The target was a type II toxin-antitoxin system mRNA interferase toxin of the RelE/StbE family, from Hyphomicrobiales.

Target sequence: MPTRTRTAVYPCATSGKSSALNISFTADALADLENIHGFISEHDRQSAQNTIARILQSIAMLEQFPLIGRPGRVRSTRELTIPGLPYFAVYRIASETEVDVIGVLHTRMIYPRQDH

Starting minibinder sequence: DYKKLFEFMKKASKKIKKQIANPKNKKKLLSELKKYQKEALKALKAVEESKDEEDDEDEEDLESALISFLLFIARNIIKLKSQ

The predicted pose of the binder on its target:
């Protein structure tokens, strides 16, 4: 096997240029967020808004820190625990410039989803 | 400035609603949607960091509008990619 040397490229001379990745949401992830909002709103609309805001802010960290989540239970995914809340985001690093959020789940839910 | 941010979201939403049915501008619109998403996430972070204040109705209204706007953006990105 040839030995590979990466000599250039992002000359980490570009380390000060850590460009934010783009975040995408799958339809399932969006539905999860809407379901979480709806479920909590039955009792407290303000708590629902606060919960969604904190989830979105934690997800936004993936723009600069895509590796802060743990390797996920599903192959090729990662899991980001939402601080102070019983939720985690499931995501994958789709490219050097894109993170796909594929789910947002309560920690008590069965995961991986068994009907897949 | 909360008022400017409300006006920005209102204008952006109107623009998106008009353009979403026009496939000729798909790549440009997708780029704009991603830009709006980044700006709205940044604004949401700023609103959350200032939440030490009690009973700030304007801040709560802004947060609610930002969440709705982010969900609207995400929904339209998905729609655009499926065209």
């Amino acid at each position: 096997m040839p030995t590979r040397t990466r000599t250039a490229v992002y000359p980490c001379a570009t380390s000060g240029k850590s460009s934010a990745l783009n975040i995408s949401f799958t339809a399932d992830a969006l539905a999860d967020l809407e379901n979480i909002h709806g479920f909590i709103s039955e009792h407290d609309r303000q708590s629902a808004q606060n919960t969604i805001a904190r989830i979105l802010q934690s997800i936004a960290m993936l723009e600069q820190f895509p590796l802060i989540g743990r390797p996920g239970r599903v192959r090729s995914t990662r899991e980001l625990t939402i601080p102070g809340l019983p939720y985690f985001a499931v995501y994958r690093i789709a490219s050097e410039t894109e993170v796909d959020v594929i789910g947002v789940l309560h920690t008590r839910m069965i995961y991986p989803r068994q009907d897949h | 400035d909360y008022k400017k941010l409300f006006e920005f979201m209102k204008k952006a939403s109107k623009k998106i609603k008009k353009q979403i049915a026009n496939p000729k501008n798909k790549k440009k619109l997708l780029s704009e949607l991603k830009k709006y998403q980044k700006e709205a996430l940044k604004a949401l972070k700023a609103v959350e960091e200032s939440k030490d204040e009690e009973d700030d109705e304007d801040e709560e209204d802004l947060e609610s509008a930002l969440i709705s706007f982010l969900l609207f953006i995400a929904r339209n990105i998905i729609k655009l990619k499926s065209q």

All structures and effects on binding described here were computed rather than measured.

In the first design, E60D was predicted to keep binding steady. Binder Glu60, in helix 3, had only grazed target Gln46, whereas Asp60 made a backbone hydrogen bond to target Gln49. The new bond brought no clear advantage, and the starting sequence remained the baseline.

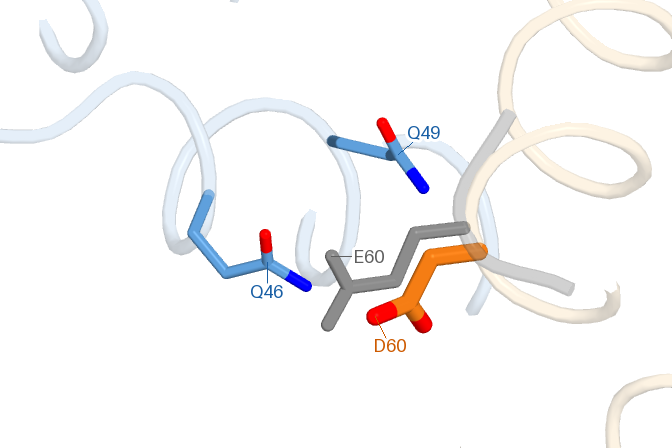
E60D with target Gln46 and Gln49, showing the old side chain in gray, the new one in orange and target residues in blue. Each close-up shows one of several predicted models, with close polar atoms joined by dashes; the discussion ignores those that don't recur across predictions.

Predicted affinity after Q37R/K38R was sharply reduced. In binder helix 2, Gln37 and Lys38 had hydrogen-bonded to the target backbone at Ile23 and Leu21, respectively. The variant could not be placed reliably on the target, and neither arginine could be blamed individually.

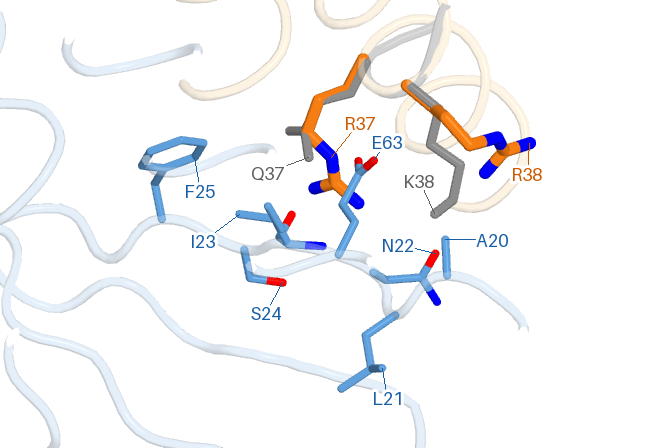
Q37R/K38R laid onto the baseline pose, with target Ala20 through Phe25 and Glu63.

Introducing R75Y gave much looser predicted binding. Binder Arg75 had rested against target Leu30 and formed a salt bridge with target Glu34. No dependable binding mode emerged, possibly because neutral tyrosine could not replace that charge pair.

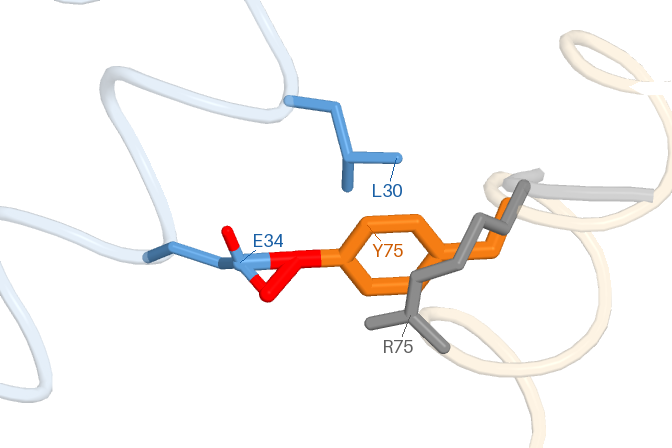
R75Y with target Leu30 and Glu34.

K81Y was predicted to lower binding greatly. It removed the charge through which binder Lys81 had paired with target Glu98. That loss may have mattered, but the modelled complex was too uncertain to show what tyrosine did instead.

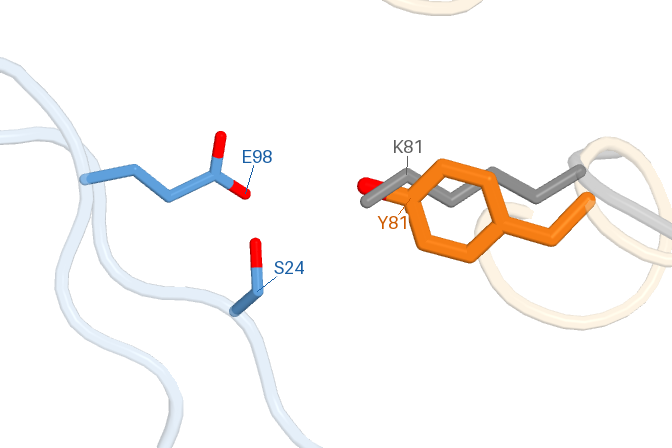
K81Y laid onto the baseline pose, with target Ser24 and Glu98.

Computed affinity after L71I was essentially unchanged. Binder Leu71 had packed against target Leu30 and Leu33, which the differently branched isoleucine only brushed. New hydrogen bonds from binder Glu60 and Glu63 to target Gln49 may have compensated.

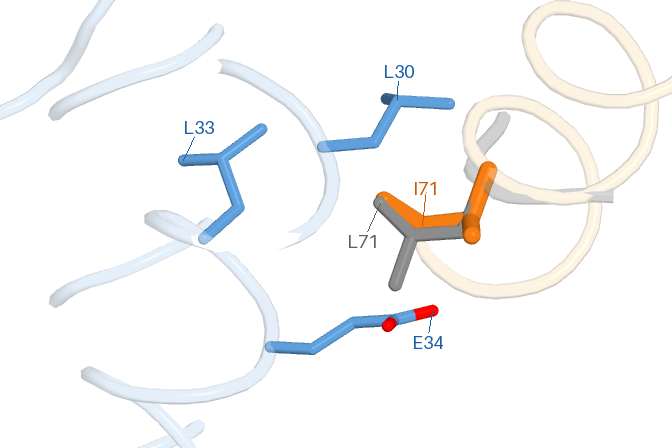
L71I with target Leu30, Leu33 and Glu34.

With Q37H, modelled binding became much looser. Histidine kept the hydrogen bond to the backbone of target Ile23 and added packing against Ile23 and Phe25. However, the binder shifted: its Lys38 lost the bond to target Leu21, and its Leu71 no longer packed against target Leu30 or Leu33. Accommodating the ring apparently cost more than it gained.

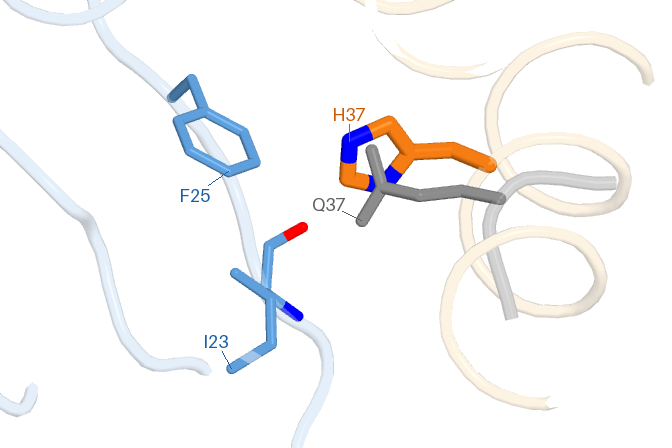
Q37H with target Ile23 and Phe25.

A74S/I78R lowered predicted binding substantially. Binder Ala74 and Ile78 had both lain against target Leu30. Their replacements lost that contact, leaving serine against target Phe25 and arginine against target Thr26 and Ala27. Polar side chains probably suited this nonpolar patch poorly, although their separate effects were unresolved.

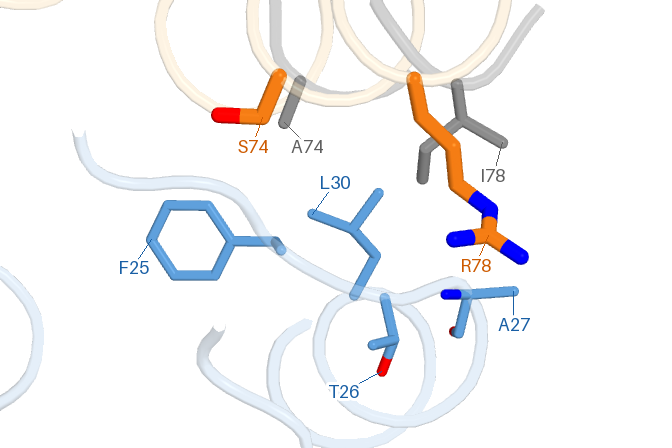
A74S/I78R with target Phe25, Thr26, Ala27 and Leu30.

Expected affinity after E63P was reduced. Binder Glu63 had packed against target Ala53, whereas proline made no lasting contact with the target. Its shorter reach was a plausible cause, and proline may also have strained helix 3.

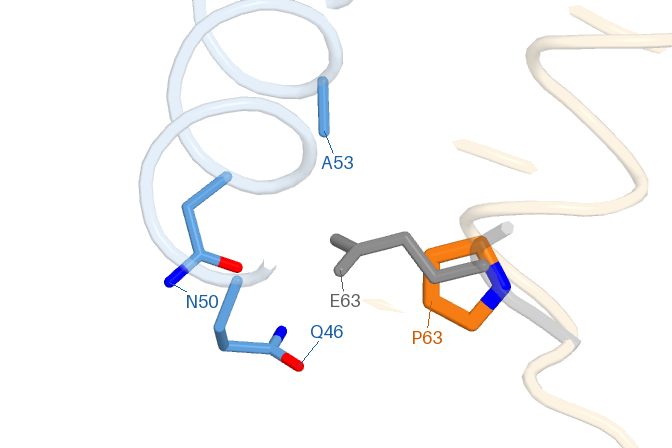
E63P with target Gln46, Asn50 and Ala53.

Introducing L71W led to far looser predicted binding, with no well-defined arrangement of the complex. The space that binder Leu71 occupied beside target Leu30 and Leu33 had accepted isoleucine, so the much larger indole ring probably did not fit.

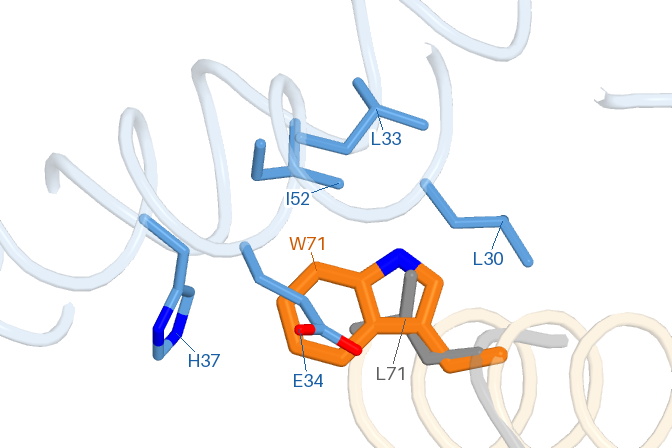
L71W with target Leu30, Leu33, Glu34, His37 and Ile52.

K38R/K45T was predicted to raise binding. Binder Arg38 hydrogen-bonded to target Asn22, replacing lysine's packing there and its bond to the target Leu21 backbone. Binder position 45 only skimmed target Gln57 before and after, while binder Glu60 and Glu63 gained hydrogen bonds to target Gln49. Neither substitution could be credited alone, and both entered the baseline.

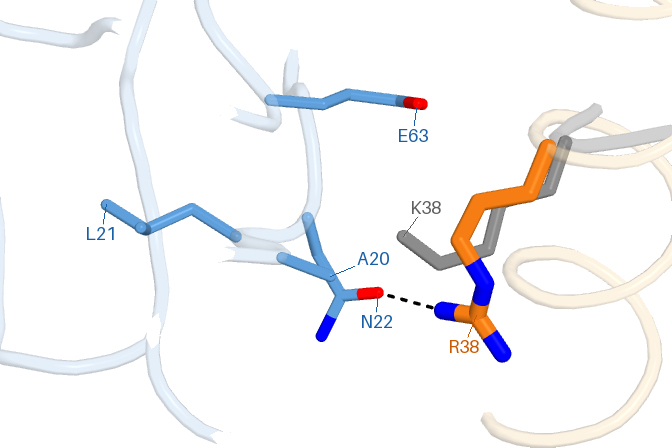
K38R with target Ala20, Leu21, Asn22 and Glu63.

Modelled affinity after E63D was reduced. Binder Glu63 had hydrogen-bonded to target Gln49 and packed against both it and Ala53. Aspartate, with the same charge but one fewer methylene, held none of these contacts. As with proline, this suggested that the position needed reach.

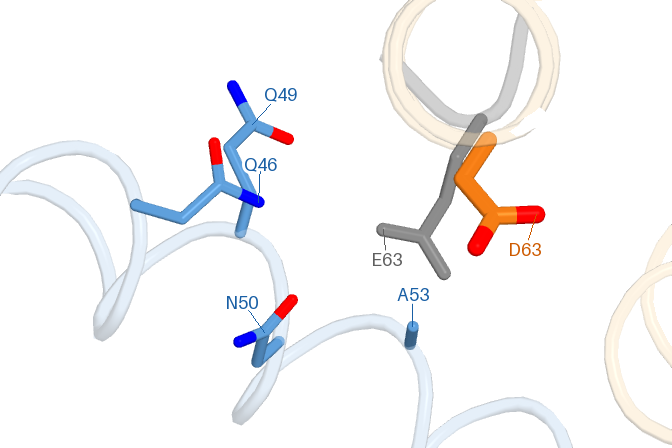
E63D with target Gln46, Gln49, Asn50 and Ala53.

With Q37K, predicted binding loosened. Lysine retained the bond to the target Ile23 backbone, packed against that residue and added a hydrogen bond to target Asn22. Although binder Glu63 lost its packing against target Gln49, the contacts did not readily explain the decline.

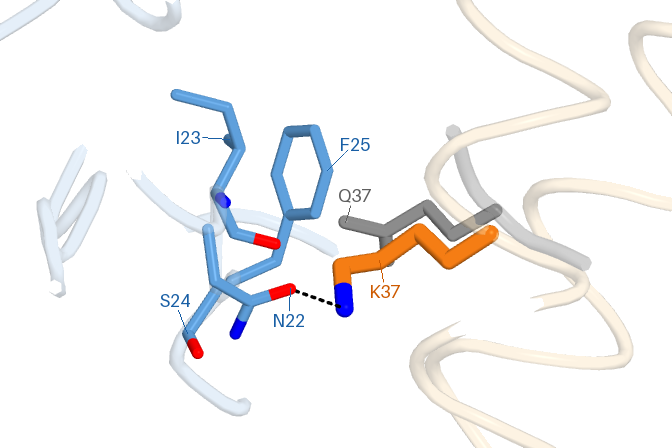
Q37K with target Asn22, Ile23, Ser24 and Phe25.

K51V/I78Y lowered computed binding markedly. Valine gave up the marginal contact of binder Lys51 with target Asn50, and binder Tyr78 lay against target Thr26 and Ala27 instead of Ala27 and Leu30. Contacts with target Gln49 were also lost. The move away from Leu30 echoed the Arg78 design and may have contributed.

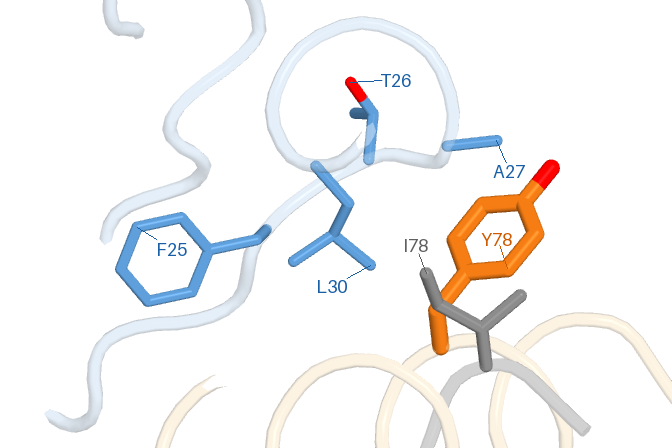
I78Y with target Phe25, Thr26, Ala27 and Leu30.

Predicted affinity after L70M/R75Y was greatly reduced. Binder Met70 packed against target Phe25 and Leu56, where leucine had scarcely reached Leu56. Binder Tyr75 stayed against target Leu30 but lacked the salt bridge to Glu34. Because R75Y alone had also fared badly, the missing charge pair was the likelier cause.

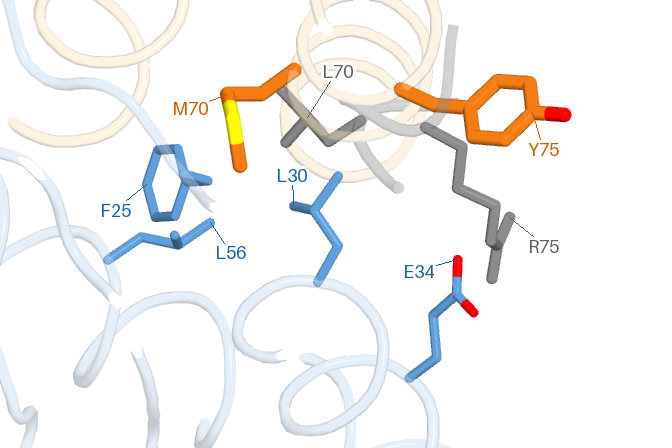
L70M/R75Y with target Phe25, Leu30, Glu34 and Leu56.

Introducing E48L gave tighter predicted binding. Binder Leu48 preserved glutamate's packing against target Gln57 and extended it to Ala53, whose methyl group probably favored a nonpolar neighbor. Binder Glu63 lost its hydrogen bond to target Gln49, yet the design became the baseline.

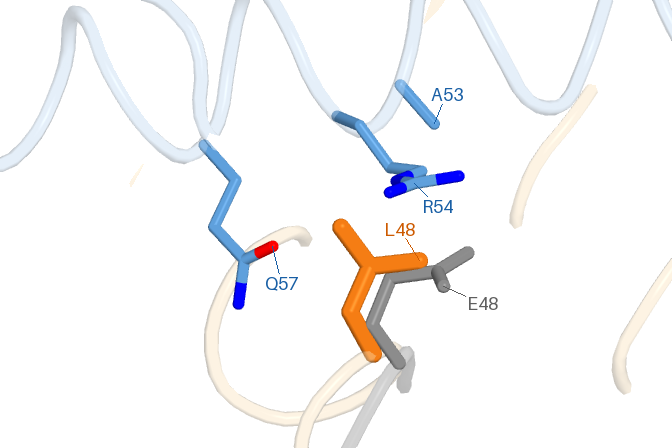
E48L with target Ala53, Arg54 and Gln57.

L48P/I78T was predicted to lower binding severely. Binder Pro48 lost leucine's contacts with target Ala53 and Gln57, and the smaller, more polar Thr78 met target Ala27 and Leu30 only lightly. Weaker packing at both sites, perhaps with distortion of helix 2 by proline, could account for the result.

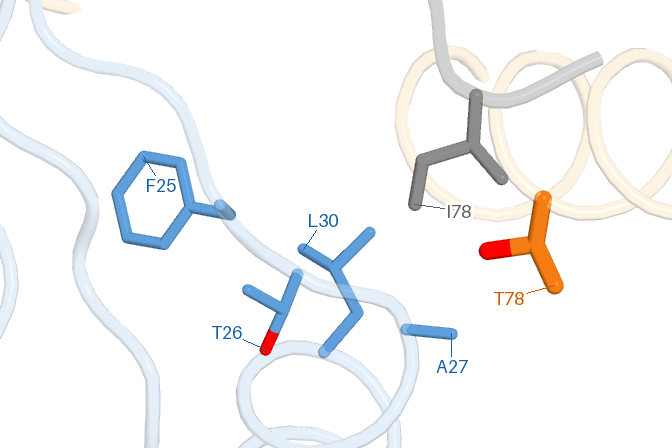
I78T with target Phe25, Thr26, Ala27 and Leu30.

Computed affinity after I67V was improved. Binder Val67 kept isoleucine's contacts with target Ile52 and Ala53 but relinquished Gln49 and Leu56, against which binder Ser64 and Leu70, respectively, now packed. Binder Glu63 gained a hydrogen bond to target Asn50. Despite some losses elsewhere, the smaller side chain may have let helix 3 settle more favorably, and it was carried forward.

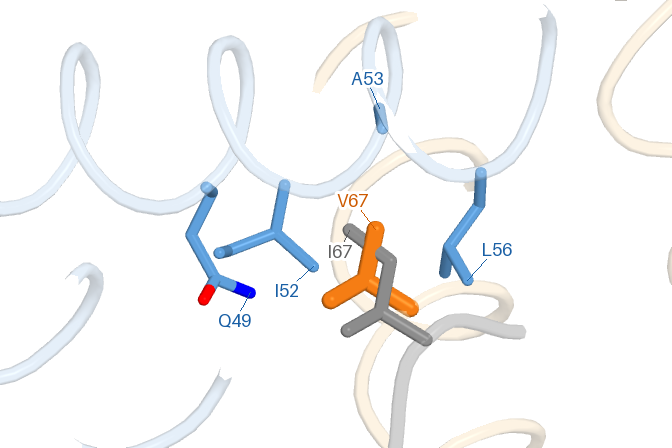
I67V with target Gln49, Ile52, Ala53 and Leu56.

With E60Q, modelled binding held steady. Binder Glu60 had made only glancing contact with target Gln46, and glutamine found no consistent partner, suggesting a peripheral position. The bond from binder Glu63 to target Asn50 disappeared without evident cost. The baseline was retained.

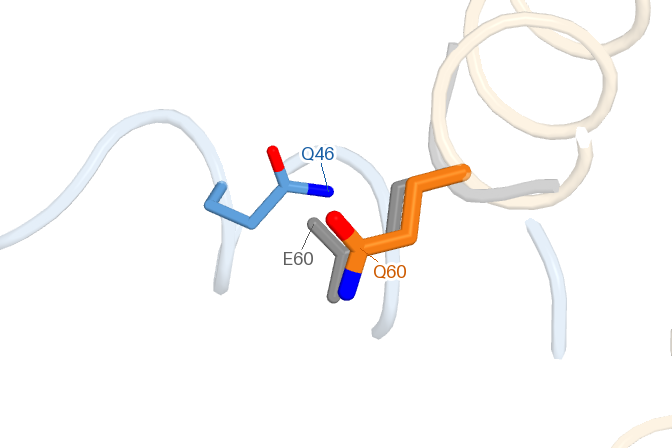
E60Q with target Gln46.

T45V/I77K kept predicted binding about level. Binder Val45 packed against target Gln57, which threonine had only grazed, and binder Lys77 bonded to the target Ile23 backbone from a previously unengaged position. Binder Arg38 also gained a salt bridge with target Glu63. The contacts did not explain the lack of benefit, and neither substitution was kept.

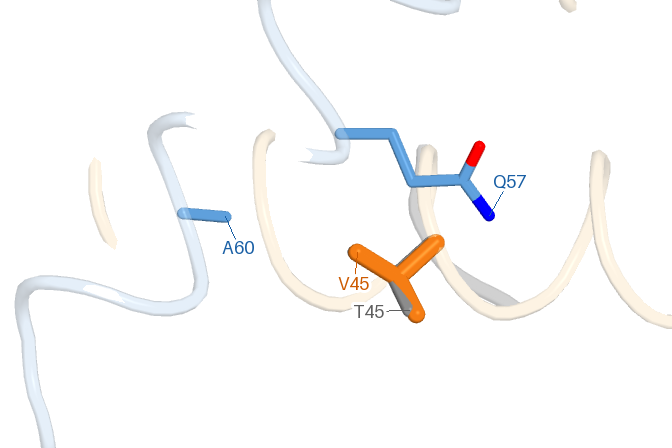
T45V with target Gln57 and Ala60.

The best design overall carried K38R/K45T/E48L/I67V and was predicted to bind far better than the starting minibinder, through a confidently modelled interface.

Final sequence: DYKKLFEFMKKASKKIKKQIANPKNKKKLLSELKKYQREALKALTAVLESKDEEDDEDEEDLESALVSFLLFIARNIIKLKSQ

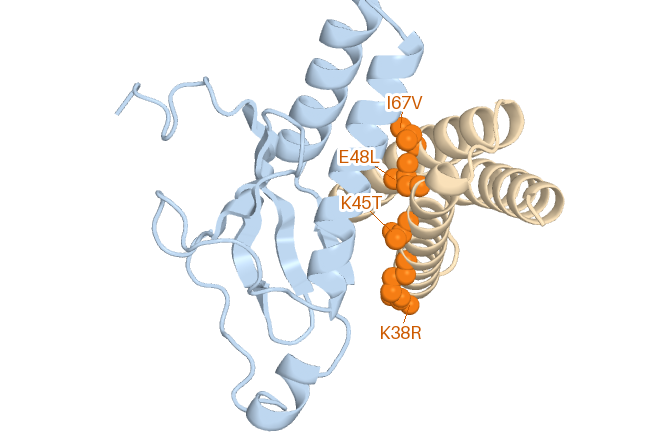
The final complex, with the target in pale blue, the binder in pale orange and side chains that differ from the start as orange spheres.

Overall, the predictions favored aliphatic side chains of moderate size against two helical patches of the target. Binder Leu41, Leu44, Leu48, Val67 and Leu70 covered the patch formed by target Ile52, Ala53, Leu56, Gln57 and Ala60, with leucine preferred to glutamate at binder position 48 and valine to isoleucine at 67. Binder Leu71, Ala74 and Ile78 covered target Ala27, Leu30 and Leu33, and isoleucine was tolerated at 71.

Around this core, the favored polar residues on the binder were Gln37 for the target Ile23 backbone, Arg75 for a salt bridge with target Glu34, and Glu63, which was long enough to reach target Asn50 and Ala53. Binder Arg38, bonded to target Asn22, was favored in combination with Thr45. Binder Lys81 appeared worth keeping over tyrosine, although its salt bridge was absent from the final model.

The predictions argued against histidine or lysine at binder position 37, shorter side chains at 63, tryptophan at 71, tyrosine at 75 and proline within the interface helices. Every design that replaced binder Ile78 also fared far worse, though each carried a second substitution. Additional contacts alone were not a reliable sign of tighter predicted binding.